# Fitting a nanobody to a PqqD family chaperone

How can one binder satisfy both the exposed backbone of a β-strand, which calls for hydrogen bonds, and the oily and charged side chains around it? That is the problem posed by this site, built mainly from strands and helices, on a lasso peptide biosynthesis PqqD family chaperone from Pseudomonas.

The target sequence is: MSEITLSTHLSRVPDLIATEMDGDLVMMSIEKGQYFGIGGIGSRVWTLLETPMSIADLARIILQEYEVDEVTCQADLLTFAQDLLDHGVVRAS

The starting binder, a nanobody of 120 residues, is: QVQLQESGGGLVQAGGSLRLSCAASGSTSSILAMGWYRQAPGKEREQVAGIFRNGITYYADSVKGRFTISRDNDTVYLQMNSLKPEDTAVYYCAAYLRSRKGFRELEQYWGQGTQVTVSS

Co-folded model of the target and the binder:
């Protein structure tokens, strides 16, 4: 498996149905027939991914919008991105 | 934490109709989506229709225009019209429950299945 880094770009895969419920995102992968939920800052990250974006750029925007520590933000985004990749809801490049 | 009970399956001639029901019980307030899947012998299980709690629906291309999913409280229905022999399968109800942590696959529960057989 390739290790992702802050320079890795993420983009949404095309076959997802997503909607907001109670402030969280709930989505279904058409290809996999699986349902997912995203809450908190993760839902903002998902919105930013309307346009392909590097993890470094995602972190920069989150740091501007939320009161979080830079090292913690970067680590959490790498973990979150890996979760998205593992479940096939984003692609890396 | 939820139990799902399907009903409404049976034998029907091609061109006919059936209505499947799936009643949920237990911790139903946590259900965010429900759906119908089917599995024919020797094939992979596939989702044929889904409905989110807010009413957004999904249909597989193979059933669009013929099947309609709907929900009344904790019961989900699948109206199947213009049935074809290719629709013969065991139909399963599924429910997807709220997960409280970050990004996670929703907790999934299945019914026992109901047989639909469409004769030519």

All structures and binding changes here come from computational prediction, not laboratory measurement. Residues are numbered sequentially along each chain, not by an antibody scheme. Each trial makes substitutions in the working design, meaning the best binder so far, and is compared with it.

## The CDR3 loop along the target's strand

Does substituting E to R at position 105, in the binder's third binding loop (CDR3), enhance affinity? No, predicted affinity is comparable, and E105 stays. The glutamate hydrogen bonds to target Q34 and rests against target F36, while arginine keeps only the F36 contact. Since even a charge reversal is tolerated, the link to Q34 probably contributes little.

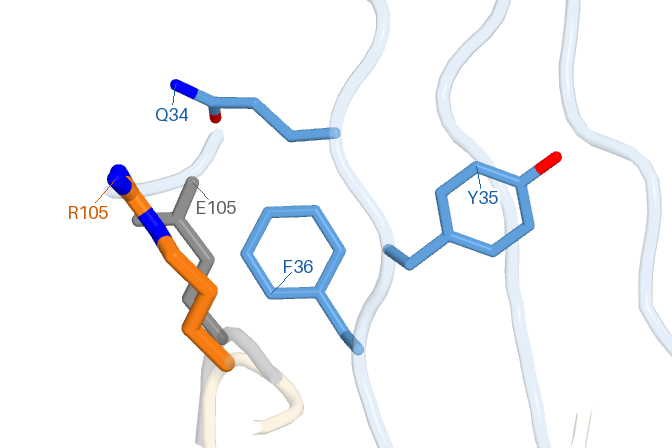
E to R at position 105 beside target Q34, Y35 and F36, with the old side chain gray, the new one orange and target residues blue. In every panel, a dashed line is a polar contact in that particular model; some don't hold up in repeat predictions, and the text doesn't count them.

Will the target be bound less tightly after K to G at position 101 and G to V at position 102? No, it is predicted to be bound more tightly, and both substitutions enter the working design. Binder K101 has no lasting contact to lose, and G102 only grazes target G37, I38 and G39. Valine reaches F80 on a target helix and forms a backbone hydrogen bond with target G39, although binder E105 stops leaning on target Q34. Valine's preference for extended backbones may help, but its effect cannot be separated from the new glycine's.

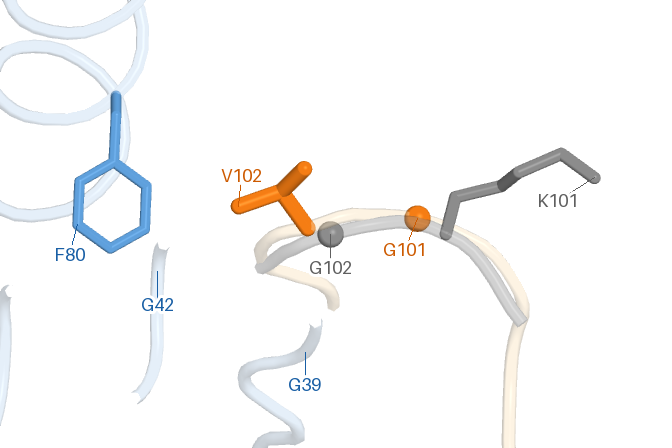
K to G at position 101 and G to V at position 102, with target G39, G42 and F80.

## CDR2 and the face of the sheet

If F to Y at both positions 52 and 103 were the only differences, would binding remain the same? No, it is predicted to fall sharply, and both phenylalanines stay. Binder F52 lies on target I17, T19, M21, V26 and Y35, while binder F103 sits among target F36, I38, F80, D83, L84 and H87. Burying hydroxyls in these largely nonpolar surroundings could be costly, but the variant cannot be placed reliably on the target, so this remains a guess.

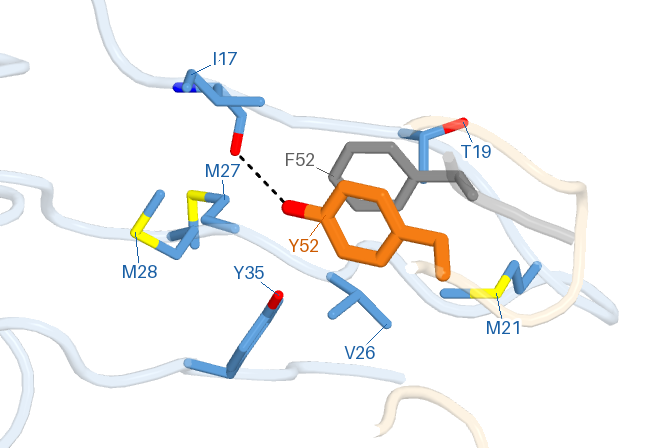
F to Y at position 52, with target I17, T19, M21, V26, M27, M28 and Y35.

Does a variant with L to D at position 32, Y to H at position 58 and R to K at position 104 show enhanced affinity? Yes, modelled affinity rises, and all three are carried forward. Binder H58 keeps the tyrosine's contacts with target I17 and M28, gives up I30 and gains a hydrogen bond to target Y35. Binder D32, in CDR1, touches target M21 and V26 as leucine does, and K104 preserves the backbone bond to target G37.

Elsewhere, binder G101 gains a backbone bond to target G39, and binder Q47 stops resting on target Y35. The added hydrogen bonds may explain the gain, though no single substitution can claim it.

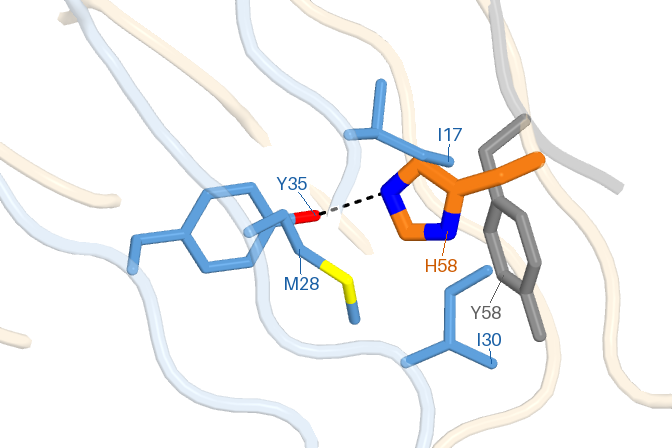
Y to H at position 58, with target I17, M28, I30 and Y35.

## The pocket between strand and helix, and its surroundings

Will the target be held less tightly after F to P at position 103? Yes, far less tightly in the prediction, so F103 stays. Proline still meets target I38, F80, D83 and H87 but loses F36, L84 and V89. Binder G101 and V102 also lose their backbone bonds to target G39. The small, rigid ring probably both underfills this pocket and distorts the loop.

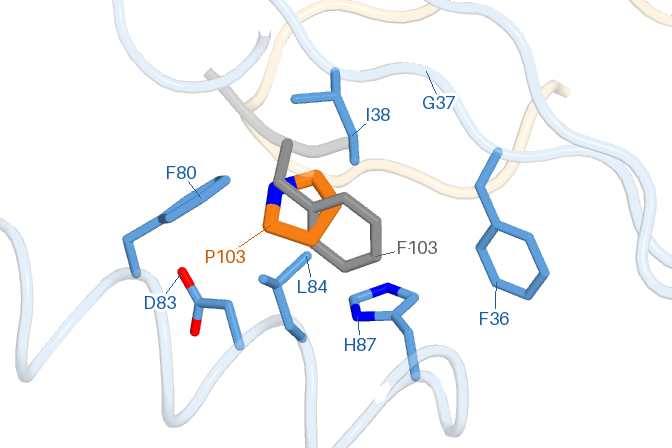
F to P at position 103, with target F36, G37, I38, F80, D83, L84 and H87.

With L to V at position 106 as the only difference, would binding remain the same? No, computed binding drops steeply, and leucine is kept. Both residues form a backbone bond with target Y35 and touch Y35 and F36, so the contacts do not explain the loss. Valine is shorter and branches nearer the backbone, and it may fit the same neighbors less snugly.

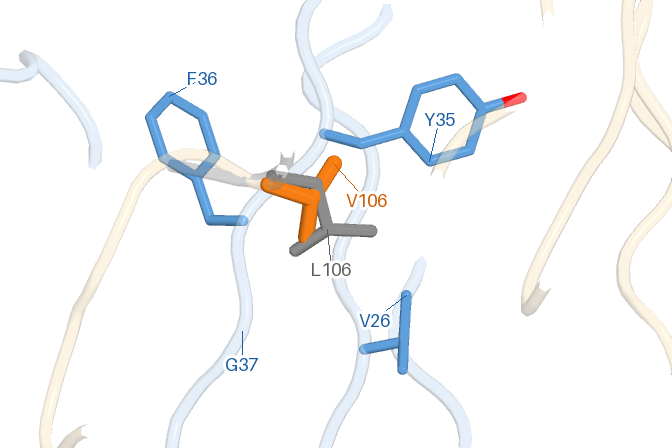
L to V at position 106, with target V26, Y35, F36 and G37.

Is affinity enhanced by H to L at position 58, F to K at position 103 and K to N at position 104? No, predicted affinity is greatly diminished, and none is kept. Binder K103 finds no stable partner, plausibly because burying its charge is expensive. Binder N104 touches target F36 and G37 but lacks the backbone bond to G37, and L58 trades the hydrogen bond with target Y35 for contact with I30. The whole binder shifts, also breaking the bonds from its Q47 to target Y35 and its G101 to target G39.

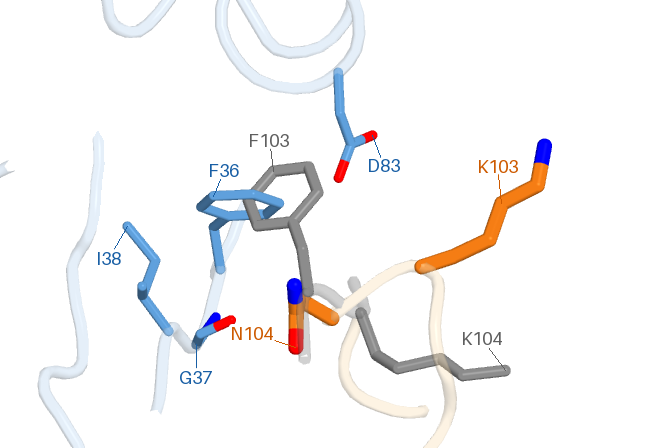
F to K at position 103 and K to N at position 104, with the old binder laid onto the new pose beside target F36, G37, I38 and D83.

Will the target be bound less tightly after V to N at position 102 and F to L at position 103? Yes, weaker binding is predicted, and the working design stands. Asparagine keeps valine's contacts with target G39 and F80. Leucine stays in the pocket but no longer reaches target F80 or V89. This suggests that size matters there as well as oiliness, though the asparagine may share the blame.

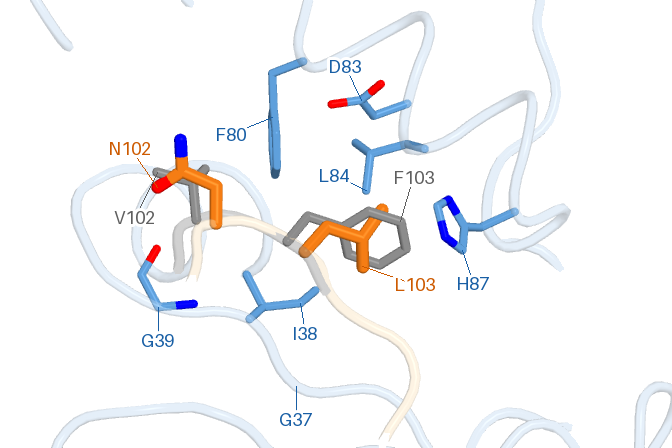
V to N at position 102 and F to L at position 103, with target residues including I38, G39, F80, L84 and H87.

If I to T at position 56 and K to L at position 104 were the only changes, would binding hold steady? No, it is expected to decrease greatly, and neither is adopted. Binder position 56 only brushes the target with either side chain, and L104 retains the backbone bond to target G37. The contacts leave so large a loss unexplained.

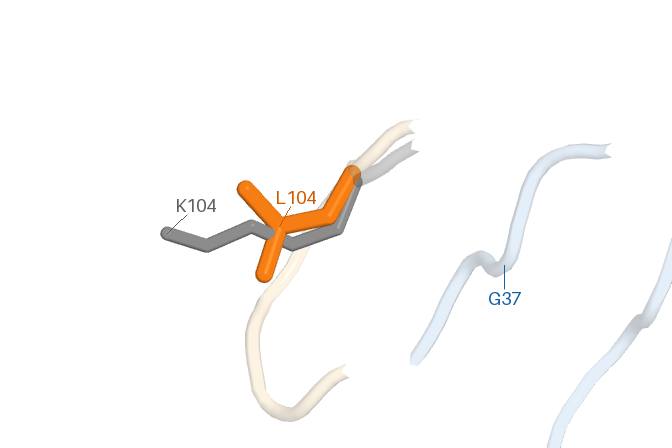
K to L at position 104, with target G37.

Does combining G to L at position 50, G to P at position 101 and E to Q at position 105 enhance affinity? No, computed affinity is much lower, and the variant is set aside. No trustworthy arrangement of the complex emerges, so only the old contacts offer clues. Binder G50 lies just within reach of target Y35, where leucine might crowd the interface. Proline might disrupt the backbone bond from binder G101 to target G39. Glutamine is a milder change for binder E105, which rests on target F36, but it cannot be cleared either.

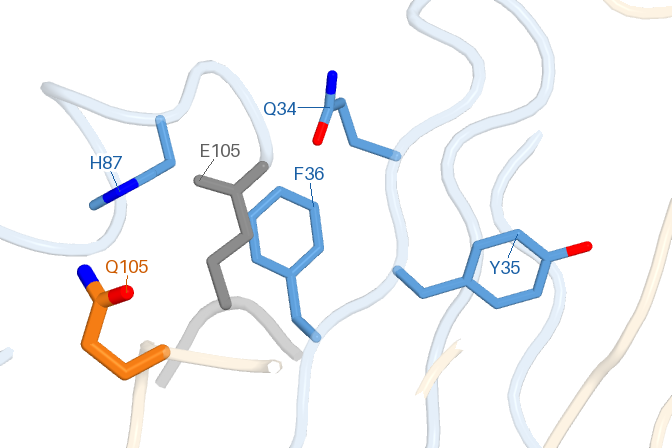
E to Q at position 105, with the variant laid onto the earlier design's pose beside target Q34, Y35, F36 and H87.

Will binding loosen after Y to W at position 96 and F to Y at position 103? Yes, modelled binding is weaker, and neither is kept. Binder W96 stays on target Y35 and adds a hydrogen bond to Q34. Binder Y103 hydrogen bonds to target H87 but loses I38, L84 and V89, while binder E105 leaves target F36. The new polar bonds apparently fail to repay the lost nonpolar contact.

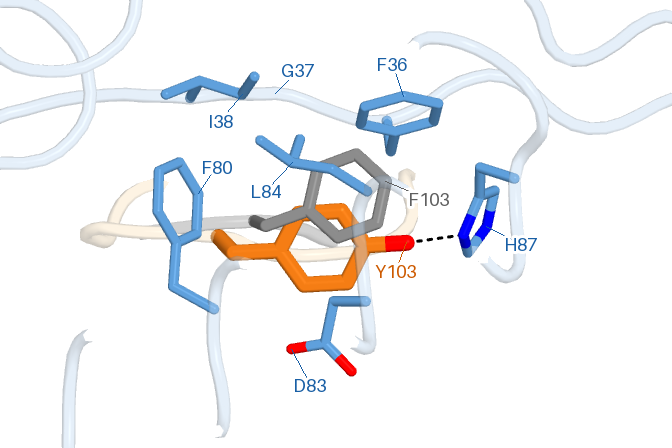
F to Y at position 103, with target F36, G37, I38, F80, D83, L84 and H87.

## The rim of the site

Would binding remain the same with I to Y at position 56 alone? Yes, it is predicted to stay about the same, so I56 remains. Tyrosine settles against target I17 and T19, which isoleucine only skims, and binder N54 gains a hydrogen bond to the backbone of target E20. Extra contacts need not bring a predicted benefit.

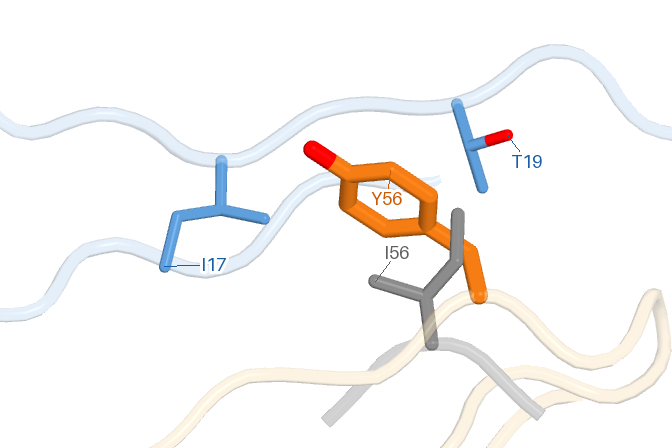
I to Y at position 56, with target I17 and T19.

Does affinity improve with R to N at position 98, F to I at position 103 and E to F at position 105? No, predicted affinity falls a long way, and all three are dropped. Binder N98 loses arginine's salt bridge to target D22, I103 merely grazes target D83, and G101 loses its backbone bond to target G39. Binder F105 lies against target F36 and H87, and binder Y37 reaches target G33, but these contacts seem too little to offset a vacated pocket and a broken charge pair.

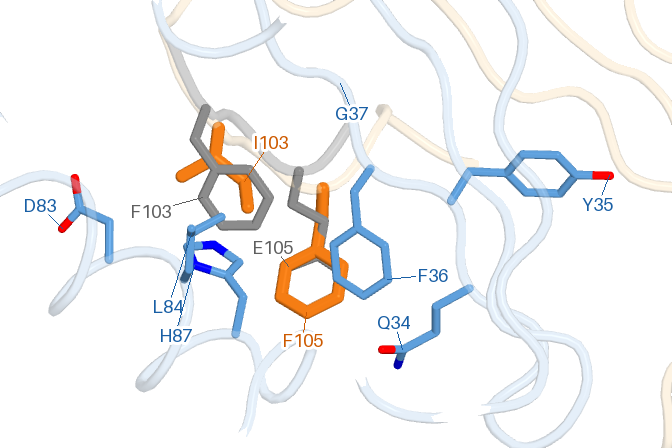
F to I at position 103 and E to F at position 105, with target residues including F36, D83, L84 and H87.

## Around the target's Y35

Will the target be bound less tightly after Y to P at position 96? No, tighter binding is predicted, and P96 joins the working design. Proline touches target Y35 just as tyrosine does, and the gains appear elsewhere: binder Q108 now meets target Y35, L106 meets target G37, and H58 meets target I30. A compact residue in place of a large aromatic ring may let the surrounding binder settle closer.

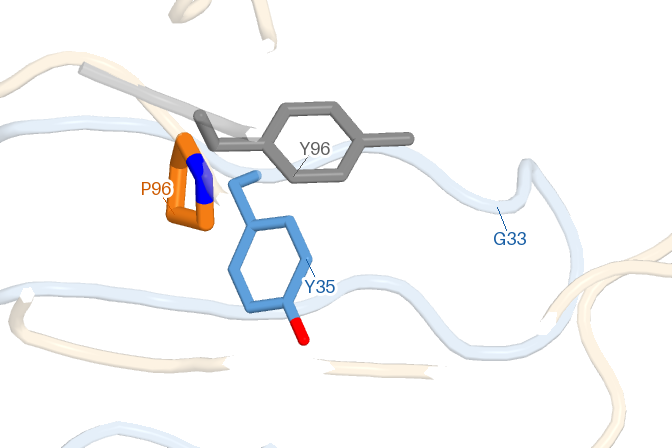
Y to P at position 96, with target G33 and Y35.

If P to Y at position 96 and Q to E at position 108 were the only differences, would binding remain the same? No, it is computed to decrease, so P96 and Q108 stay. Binder Y96 still touches target Y35, but E108 does not, and the contacts of binder L106 with target G37 and binder Q47 with target M28 disappear. Undoing the proline could account for the decline, leaving the glutamate's own effect uncertain.

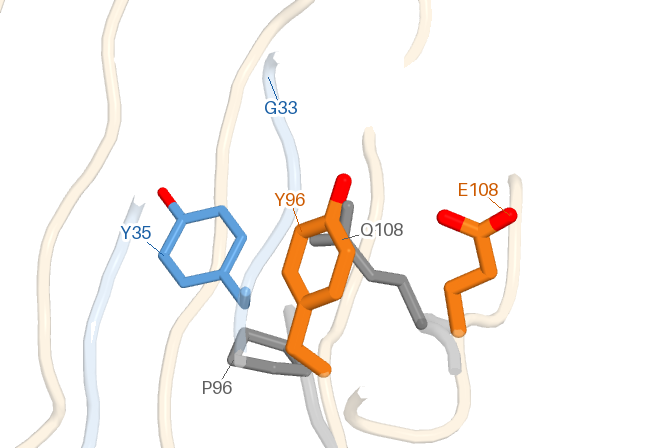
P to Y at position 96 and Q to E at position 108, with target G33 and Y35.

Does a variant with P to Y at position 96, R to P at position 100 and E to R at position 105 show enhanced affinity? No, predicted affinity is diminished, and none is adopted. Binder position 100 has no lasting target contact either way, and R105 keeps target F36 but loses Q34. The contacts that arrive with P96 vanish again. Because R105 alone is roughly neutral in an earlier design, the restored tyrosine is the likeliest cause, although P100 could also affect the loop.

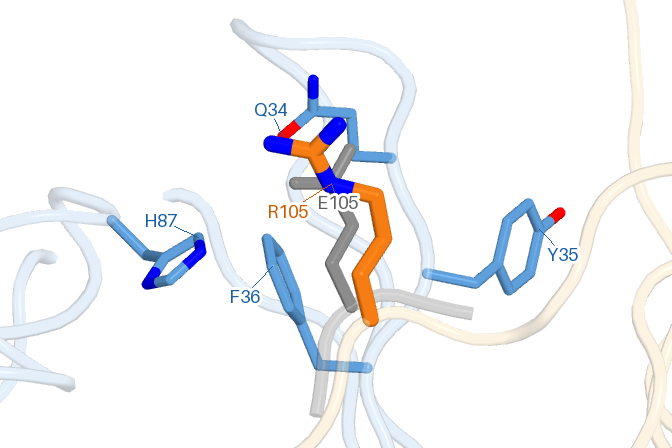
E to R at position 105, with target Q34, Y35, F36 and H87.

## The whole interface

The best design overall carries L to D at position 32, Y to H at 58, Y to P at 96, K to G at 101, G to V at 102 and R to K at 104. It is predicted to bind far better than the starting nanobody, with moderate confidence in the modelled interface.

Its sequence is: QVQLQESGGGLVQAGGSLRLSCAASGSTSSIDAMGWYRQAPGKEREQVAGIFRNGITHYADSVKGRFTISRDNDTVYLQMNSLKPEDTAVYYCAAPLRSRGVFKELEQYWGQGTQVTVSS

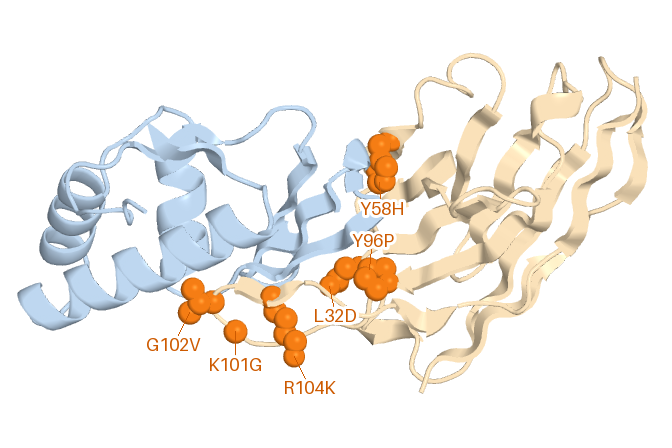
The whole final complex, with the target pale blue, the binder pale orange and side chains that differ from the start as orange spheres.

What does this target want from a binder? The predictions favor a CDR3 that pairs with its backbone, joining binder G101 and V102 to target G39, K104 to target G37, and L106 to target Y35. They favor phenylalanine at binder position 103, in the pocket lined by target F36, I38, F80, L84 and V89, along with leucine over valine at 106 and compact proline over tyrosine at 96. The favored design also covers the target's sheet with F52 and H58 and pairs R98 with target D22, though none of these three is tested alone.

The predictions discourage replacing binder F103 with a smaller, charged or hydroxyl-bearing residue: every such variant fares worse, although only proline is tried in isolation. They also caution against changes that break the backbone pairing. Binder positions 56 and 105 tolerate tyrosine and arginine respectively, but neither brings a predicted gain.